# Tuning a minibinder against a BrnT family toxin

The target, a BrnT family toxin from Burkholderiaceae (possibly one domain of it): MFFVTTITWKVTFDTAKNEANQHKHGVSLALAKSIDWSALWCAPDTRRDYGELREIGYAQIEGQLFCVVFTQRGRTFRVISLRKANSREVKRYVEQT

The starting minibinder, 82 residues long: NEKEKIRKKYKKILKKYIKKNIDKFSKKYKKQAKAIAEWILRKVVQSPPKQLFHVAKIAEKYTGDKKLAKKIREQAKELLSQ

Predicted structure:
Amino acid sequence: MFFVTTITWKVTFDTAKNEANQHKHGVSLALAKSIDWSALWCAPDTRRDYGELREIGYAQIEGQLFCVVFTQRGRTFRVISLRKANSREVKRYVEQT
Amino acid sequence: NEKEKIRKKYKKILKKYIKKNIDKFSKKYKKQAKAIAEWILRKVVQSPPKQLFHVAKIAEKYTGDKKLAKKIREQAKELLSQ
Repeated sequence: MFFVTTITWKVTFDTAKNEANQHKHGVSLALAKSIDWSALWCAPDTRRDYGELREIGYAQIEGQLFCVVFTQRGRTFRVISLRKANSREVKRYVEQT
Repeated sequence: NEKEKIRKKYKKILKKYIKKNIDKFSKKYKKQAKAIAEWILRKVVQSPPKQLFHVAKIAEKYTGDKKLAKKIREQAKELLSQ
């Protein structure tokens, strides 16, 4: 039998970013609280020096694949954007998992 | 437990290796080398074992260092054998 220690993750977001995300994508950043952050498939965002590590990740929420952009400090995730993954991203996710 | 001991062992191994070799990592991502190292060290502590094979791929892509990727895959295999 495999024992799993439950890790409590905290999710935060800027109110202005949440409003922008809802306008642009129809998704509240609060939905990121449903992500299993321990199992997130992610990579560093290396396109710019953001002054801190920014990551792009993919996770299923209620059977649908989402793309999340975030930073992490310890056990806290600051969510920058959240949207449904497009078909190319879904295909790529399936291939790697 | 055994998995936690393995994760601590490899974090120490990888931290030492990265510190010694970071100046030799890919020139393409030189400005991000410290962030990439931080990401790797975080993932080897936190990620499920199967995801460590993905982490190894990403590490090789952004560092150009095959030995680093091999060490991450060795950790994944050791964790899965538990």

The site centres on a target strand running from Trp41 to Pro44, flanked by Ala39 and Thr46, with Leu53, Glu55 and Gln72 alongside. The binder's helix 2 lays Trp39 across this surface and pairs Arg42 and Lys43 with target Glu55. A loop leads into helix 3, which follows the strand.

Every structure and binding outcome here is a prediction, with no measurement behind it. Substitutions always refer to the binder, and each variant is compared with the incumbent, the best design so far.

## 1. Gln46Met/Gln51Leu

Problem: Binder Gln46 grazes target Trp9, Ser38 and Gln72. Binder Gln51 rests against target Ala39 and Trp41, hydrogen bonding to the Ala39 backbone. What happens when both become hydrophobic?

Solution: Predicted binding is unchanged, so the incumbent stays. Met46 only brushes target Gln72, while Leu51 keeps the packing without the hydrogen bond, which seems dispensable in this setting.

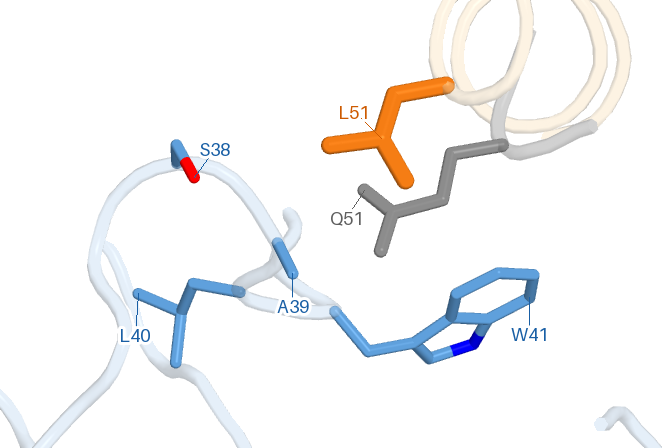
Gln51Leu beside target Ala39 and Trp41, with the old side chain gray, the new one orange and target residues blue. In every panel, a dashed line is a polar contact in that particular model; the text follows the consensus of the predictions, so the two can differ.

## 2. Arg42Gln

Problem: Binder Arg42 forms a salt bridge with target Glu55 and a hydrogen bond with Gln72. How does a shorter, neutral side chain fare?

Solution: The prediction is about level, and the incumbent remains. Gln42 hardly reaches either partner. Binder Lys43 also pairs with target Glu55, which may make the arginine redundant.

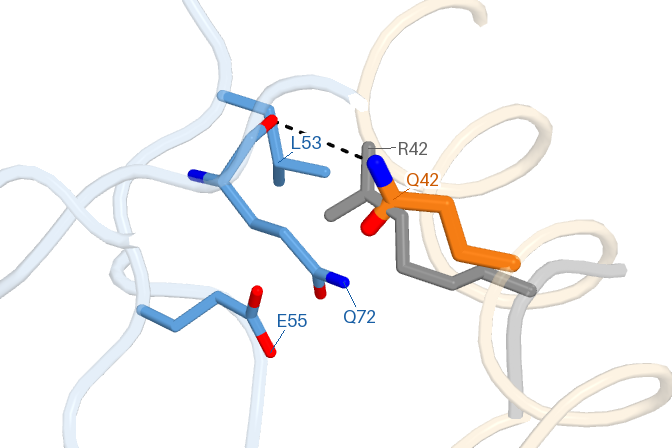
Arg42Gln near target Leu53, Glu55 and Gln72.

## 3. Ile36Asp/Gln51Glu

Problem: Binder Ile36 lightly touches target Thr46, and binder Gln51 bonds to the backbone of target Ala39. What do two acids do here?

Solution: The predicted loss is large, and the variant is dropped. No reliable bound arrangement emerges, so new contacts cannot be read. Taking carboxylates out of water may be costly, but neither substitution can be singled out.

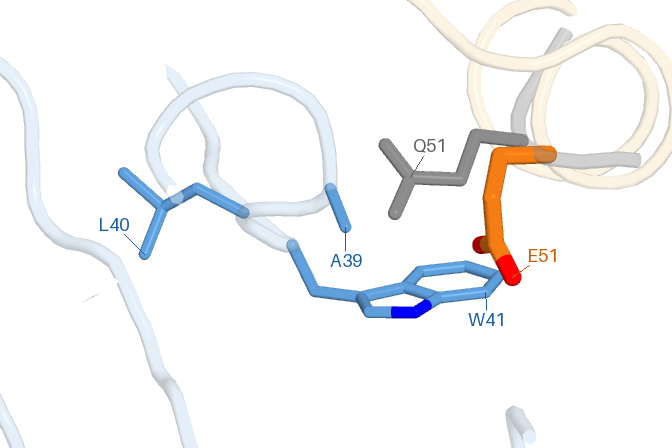
Gln51Glu, laid onto the earlier design's pose, near target Ala39, Leu40 and Trp41.

## 4. Ser47Met/Gln51Lys

Problem: Ser47, in the binder's loop, has no lasting target contact, while Gln51 engages target Ala39 and Trp41. What comes of lengthening both?

Solution: There is no clear predicted change, and neither is kept. Met47 skims target Leu40. Lys51 gives up the packing but still bonds to the Ala39 backbone, so a different donor may suffice here.

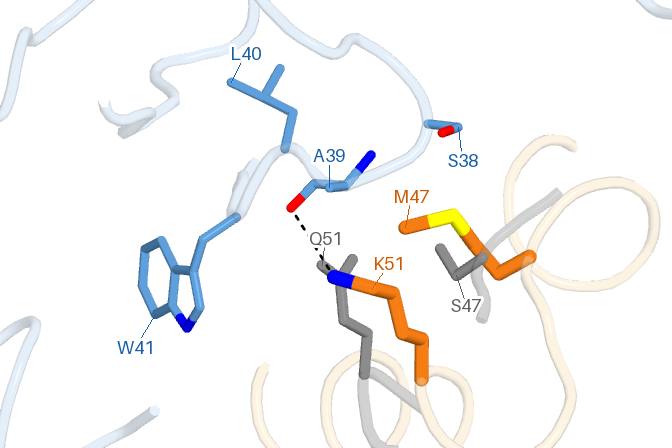
Ser47Met/Gln51Lys alongside target Ser38 through Trp41.

## 5. Ala33Gly/His54Phe

Problem: Binder Ala33 makes no steady contact. Binder His54 lies against target Trp41 and bonds to the Cys42 backbone. How do glycine and phenylalanine compare?

Solution: Expected binding is much the same, leaving the incumbent in place. Phe54 still meets target Trp41 but cannot make the hydrogen bond; aromatic packing may compensate. Gly33 stays out of contact.

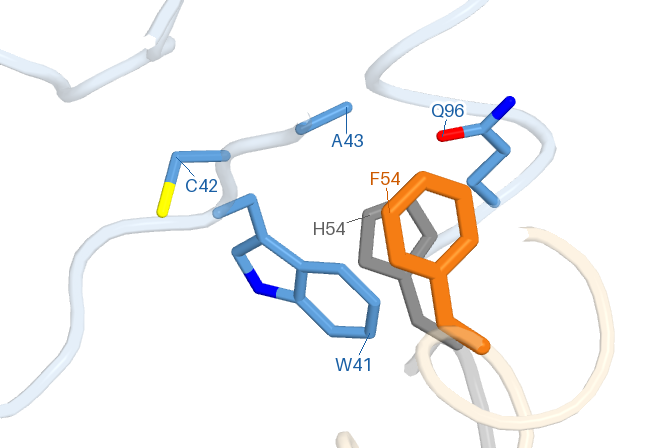
His54Phe with target Trp41, Cys42, Ala43 and Gln96.

## 6. Ala35Ile/Arg42Lys

Problem: Binder Ala35 just reaches target Leu53, and binder Arg42 engages target Glu55 and Gln72. What follows from more bulk at one and a different base at the other?

Solution: The variant ties in the prediction and is set aside. Ile35 packs against target Leu53, and Lys42 preserves the arginine's interactions. The extra hydrophobic contact apparently adds little.

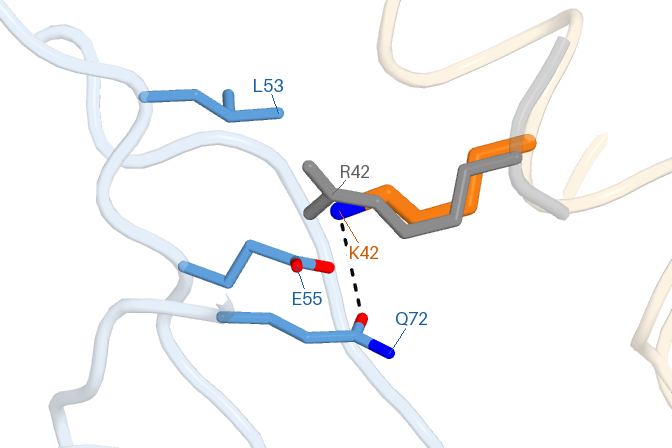
Arg42Lys beside target Leu53, Glu55 and Gln72.

## 7. Pro48Lys

Problem: Pro48, in the binder's loop, sits against target Ala39. What happens when this rigid residue becomes flexible and positive?

Solution: Predicted binding is improved, and this variant becomes the incumbent. Lys48 forms a salt bridge with target Asp36, lies along Ser38 and Ala39, and makes a backbone-to-backbone hydrogen bond with Ser38. Lysine supplies a charge and a backbone NH, both absent from proline, and both plausibly help. Binder Lys43 and Gln46 also gain packing against target Cys42 and Trp9, respectively.

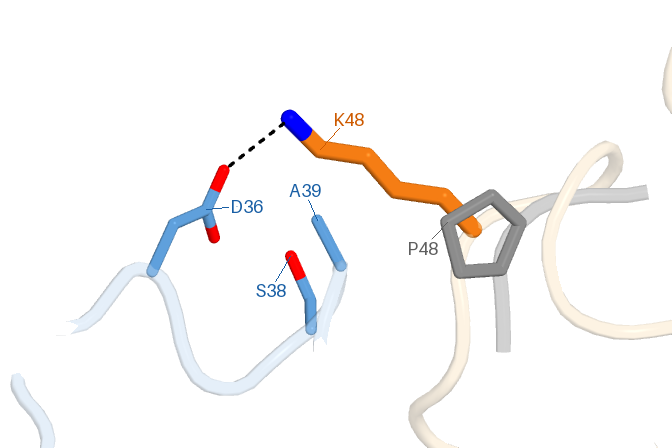
Pro48Lys with target Asp36, Ser38 and Ala39.

## 8. Glu38Gln/Gln51Glu

Problem: Binder Glu38 now leans on target Leu53, while binder Gln51 touches target Ala39 and bonds to its backbone. What if acid and amide trade places?

Solution: The variant falls far behind in the prediction and is discarded. Gln38 loses steady contact, Glu51 only grazes the target, and the salt bridge from binder Lys48 to target Asp36 disappears. The new acid may disturb the neighbouring loop, though either substitution could contribute.

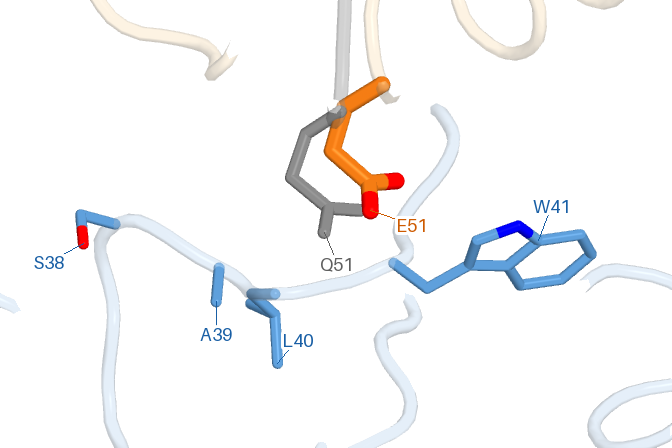
Gln51Glu near target Ser38 through Trp41.

## 9. Gln51Lys

Problem: Binder Gln51 bonds to the backbone of target Ala39. How does lysine fare as a single substitution?

Solution: It is expected to make a weaker binder, so glutamine stays. Lys51 touches target Ala39 but lacks the hydrogen bond it made in variant 4. That difference, or repulsion from the binder's new Lys48, could explain why lysine was tolerated earlier.

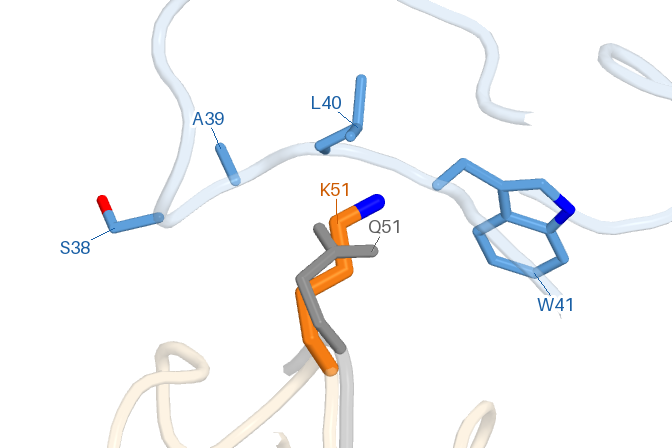
Gln51Lys beside target Ala39 and Trp41.

## 10. Ser47Arg

Problem: Binder Ser47 now brushes target Ser38. What does another positive charge in the loop do?

Solution: Predicted binding is reduced, and the incumbent holds. Arg47 bonds to the backbone of target Leu40, but binder Gln46 loses target Trp9 and Gln72, and binder Lys43 loses target Cys42. Accommodating arginine seems to cost more than its bond returns.

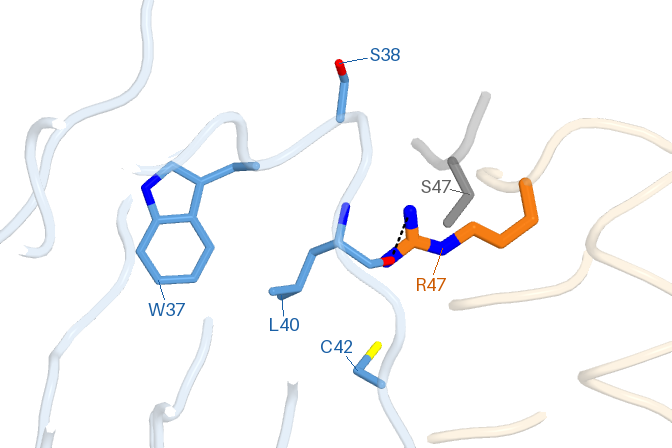
Ser47Arg among target Trp37, Ser38, Leu40 and Cys42.

## 11. Gln51Glu

Problem: Binder Gln51 offers its amide to the backbone of target Ala39. What does the matching acid do by itself?

Solution: The result is a predicted loss, and it is not kept. Glu51 has no stable target contact, and binder Lys48 loses its backbone bond to target Ser38. A carboxylate cannot donate a hydrogen bond and prefers water, so it probably suits neither the backbone nor the nonpolar surface here.

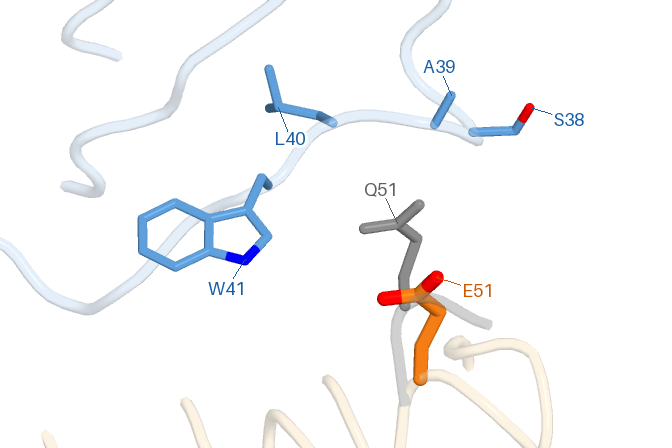
Gln51Glu with target Ser38, Ala39, Leu40 and Trp41.

## 12. Gln51Leu

Problem: Binder Gln51 both packs against and bonds to target Ala39. How does leucine, seen in variant 1, behave in this incumbent?

Solution: Predicted binding is sharply reduced, and the variant is rejected. With no trustworthy pose, contacts cannot explain why. Variant 1 had Met46 and Pro48, so leucine's effect appears to depend on its binder neighbours.

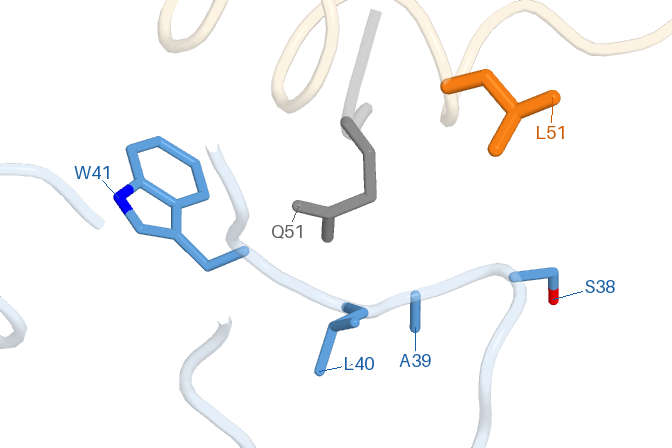
Gln51Leu, laid onto the earlier design's pose, near target Ser38 through Trp41.

## 13. Ala35Leu/Gln51Val

Problem: Binder Ala35 scarcely meets target Leu53, and binder Gln51 retains its bond to target Ala39. What do leucine and valine bring?

Solution: The pair comes out ahead in the prediction and joins Lys48 in the incumbent. Leu35 packs against target Leu53, and Val51 against target Ala39 without a hydrogen bond. Compact valine may fit where leucine did not, and position 35 may bury more surface, but this variant cannot separate their effects.

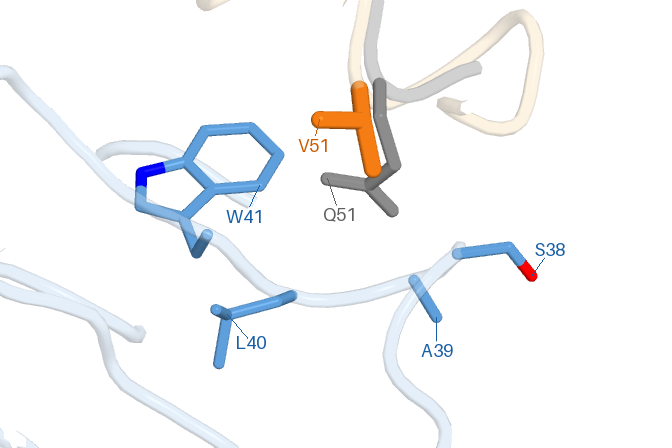
Gln51Val beside target Ala39 and Trp41.

## 14. Gln32Arg/Lys50Gln

Problem: Binder Gln32 touches target Thr46 and bonds to its backbone, while binder Lys50 skims target Trp41. Does relocating a positive charge matter?

Solution: Predicted binding is essentially unchanged, as is the incumbent. Arg32 keeps the packing without the bond, and Gln50 remains marginal. Both positions look peripheral.

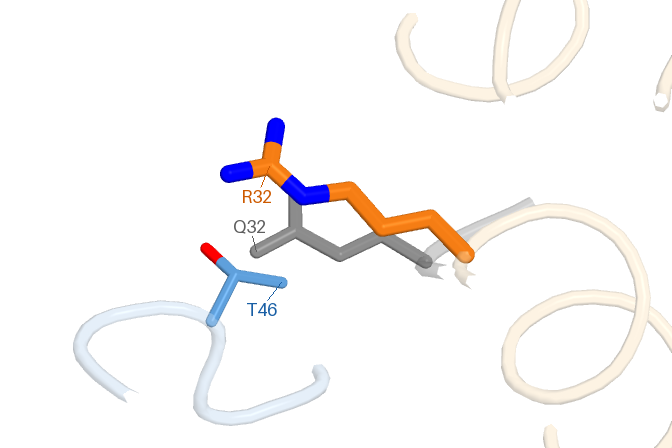
Gln32Arg next to target Thr46.

## 15. Arg42Tyr/Gln46Leu

Problem: Binder Arg42 pairs with target Glu55, binder Gln46 rests on target Trp9, and both hydrogen bond to target Gln72. What happens with less polar replacements?

Solution: The prediction shows neither gain nor loss, so both are left behind. Tyr42 lies along target Gln72, Arg73 and Gly74, bonding to the Gly74 backbone. Leu46 meets target Trp9, Trp37, Ser38 and Phe77. Broader packing may simply offset the lost polar interactions.

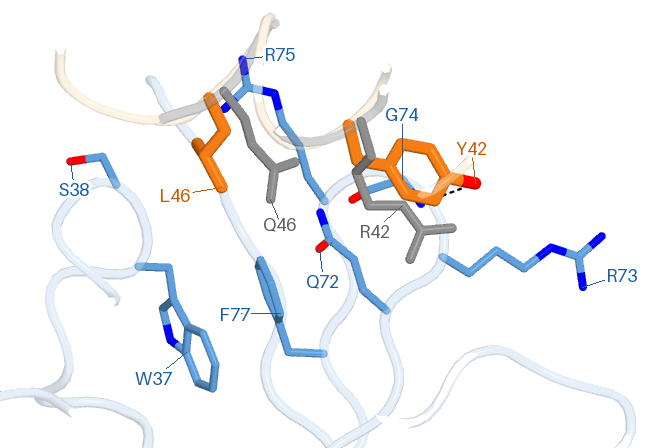
Arg42Tyr/Gln46Leu with target Trp37, Ser38, Gln72 through Arg75, and Phe77.

## 16. Leu35Ala/Lys50Arg

Problem: Binder Leu35 presses on target Leu53, while binder Lys50 grazes target Trp41. What follows from restoring alanine and introducing arginine?

Solution: Expected binding stays about level, and the incumbent keeps Leu35. Ala35 hardly reaches target Leu53, and Arg50 has no persistent contact. This suggests that Val51 mattered more in variant 13, although the accompanying substitution leaves some doubt.

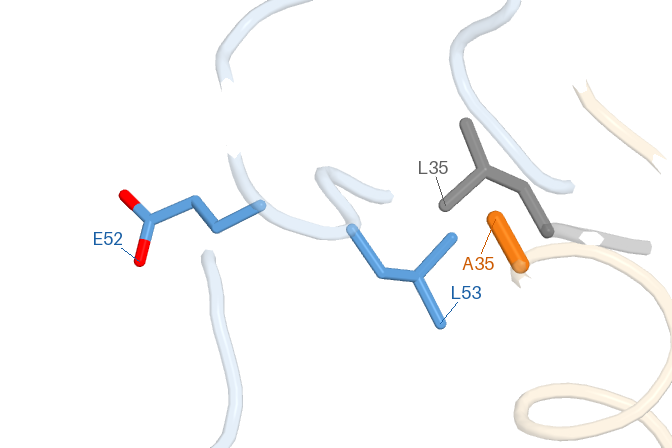
Leu35Ala near target Glu52 and Leu53.

## 17. Trp39Phe/His54Arg

Problem: Binder Trp39 covers target Cys42, Ala43, Pro44, Leu53 and Glu55, hydrogen bonding to the last. Binder His54 lies against target Trp41 and bonds to it and to the Cys42 backbone. How do a smaller ring and a longer base fare?

Solution: They give a predicted gain, and both enter the incumbent. Phe39 covers the same patch without the hydrogen bond. Arg54 loses the bond to target Trp41 but keeps that packing and the Cys42 bond, and adds a bond to target Gln96. Its reach may help, though neither substitution is tested alone.

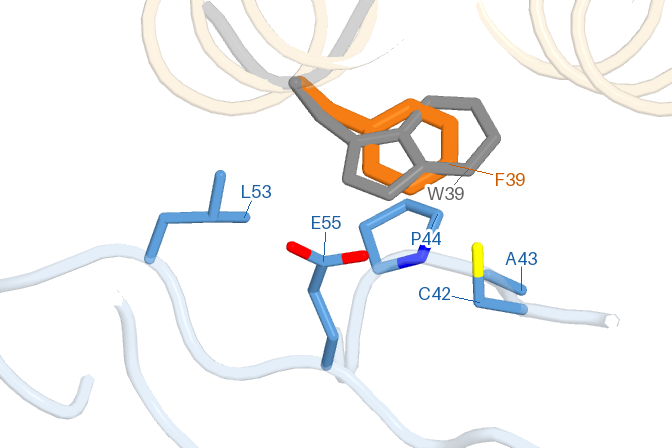
Trp39Phe with target Cys42, Ala43, Pro44, Leu53 and Glu55.

## The final design

The best design is variant 17, carrying Ala35Leu/Trp39Phe/Pro48Lys/Gln51Val/His54Arg. It is expected to be a much stronger binder than the start, and its interface is modelled with confidence.

Its sequence: NEKEKIRKKYKKILKKYIKKNIDKFSKKYKKQAKLIAEFILRKVVQSKPKVLFRVAKIAEKYTGDKKLAKKIREQAKELLSQ

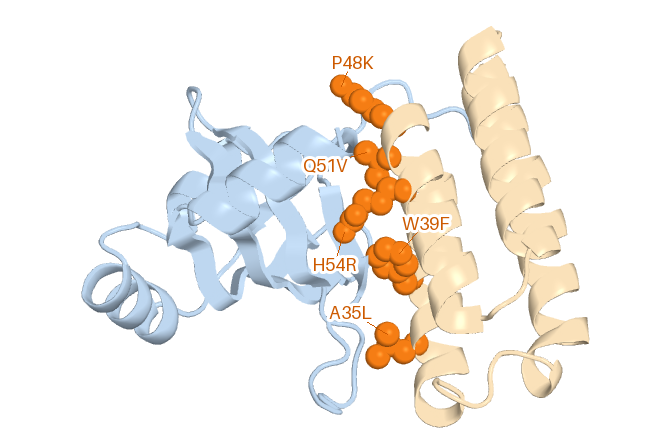
The final complex, with the target pale blue, the binder pale orange and side chains that differ from the start as orange spheres.

## What this target wants

The predictions favor an aromatic ring at binder position 39, over target Cys42 to Pro44 and Leu53, with binder Leu35, Ile36 and Ile58 extending the hydrophobic cover. They favor lysine at 48, which meets target Asp36 through charge and Ser38 through backbone, the only gain traced to a single substitution. Binder Lys43 supplies the salt bridge to target Glu55. At 54, the favored residue, in company with Phe39, is arginine, a long donor that lies on target Trp41 and reaches Cys42 and Gln96.

Binder positions 32, 35, 42 and 50 appear tolerant, and added contacts alone do not ensure a predicted gain. Position 51, facing target Ala39 and Trp41, is more selective, and compact, nonpolar valine is present in the best designs. The predictions argue against glutamate there in every setting tried and, once Lys48 is present, against lysine or leucine at 51 and arginine at 47.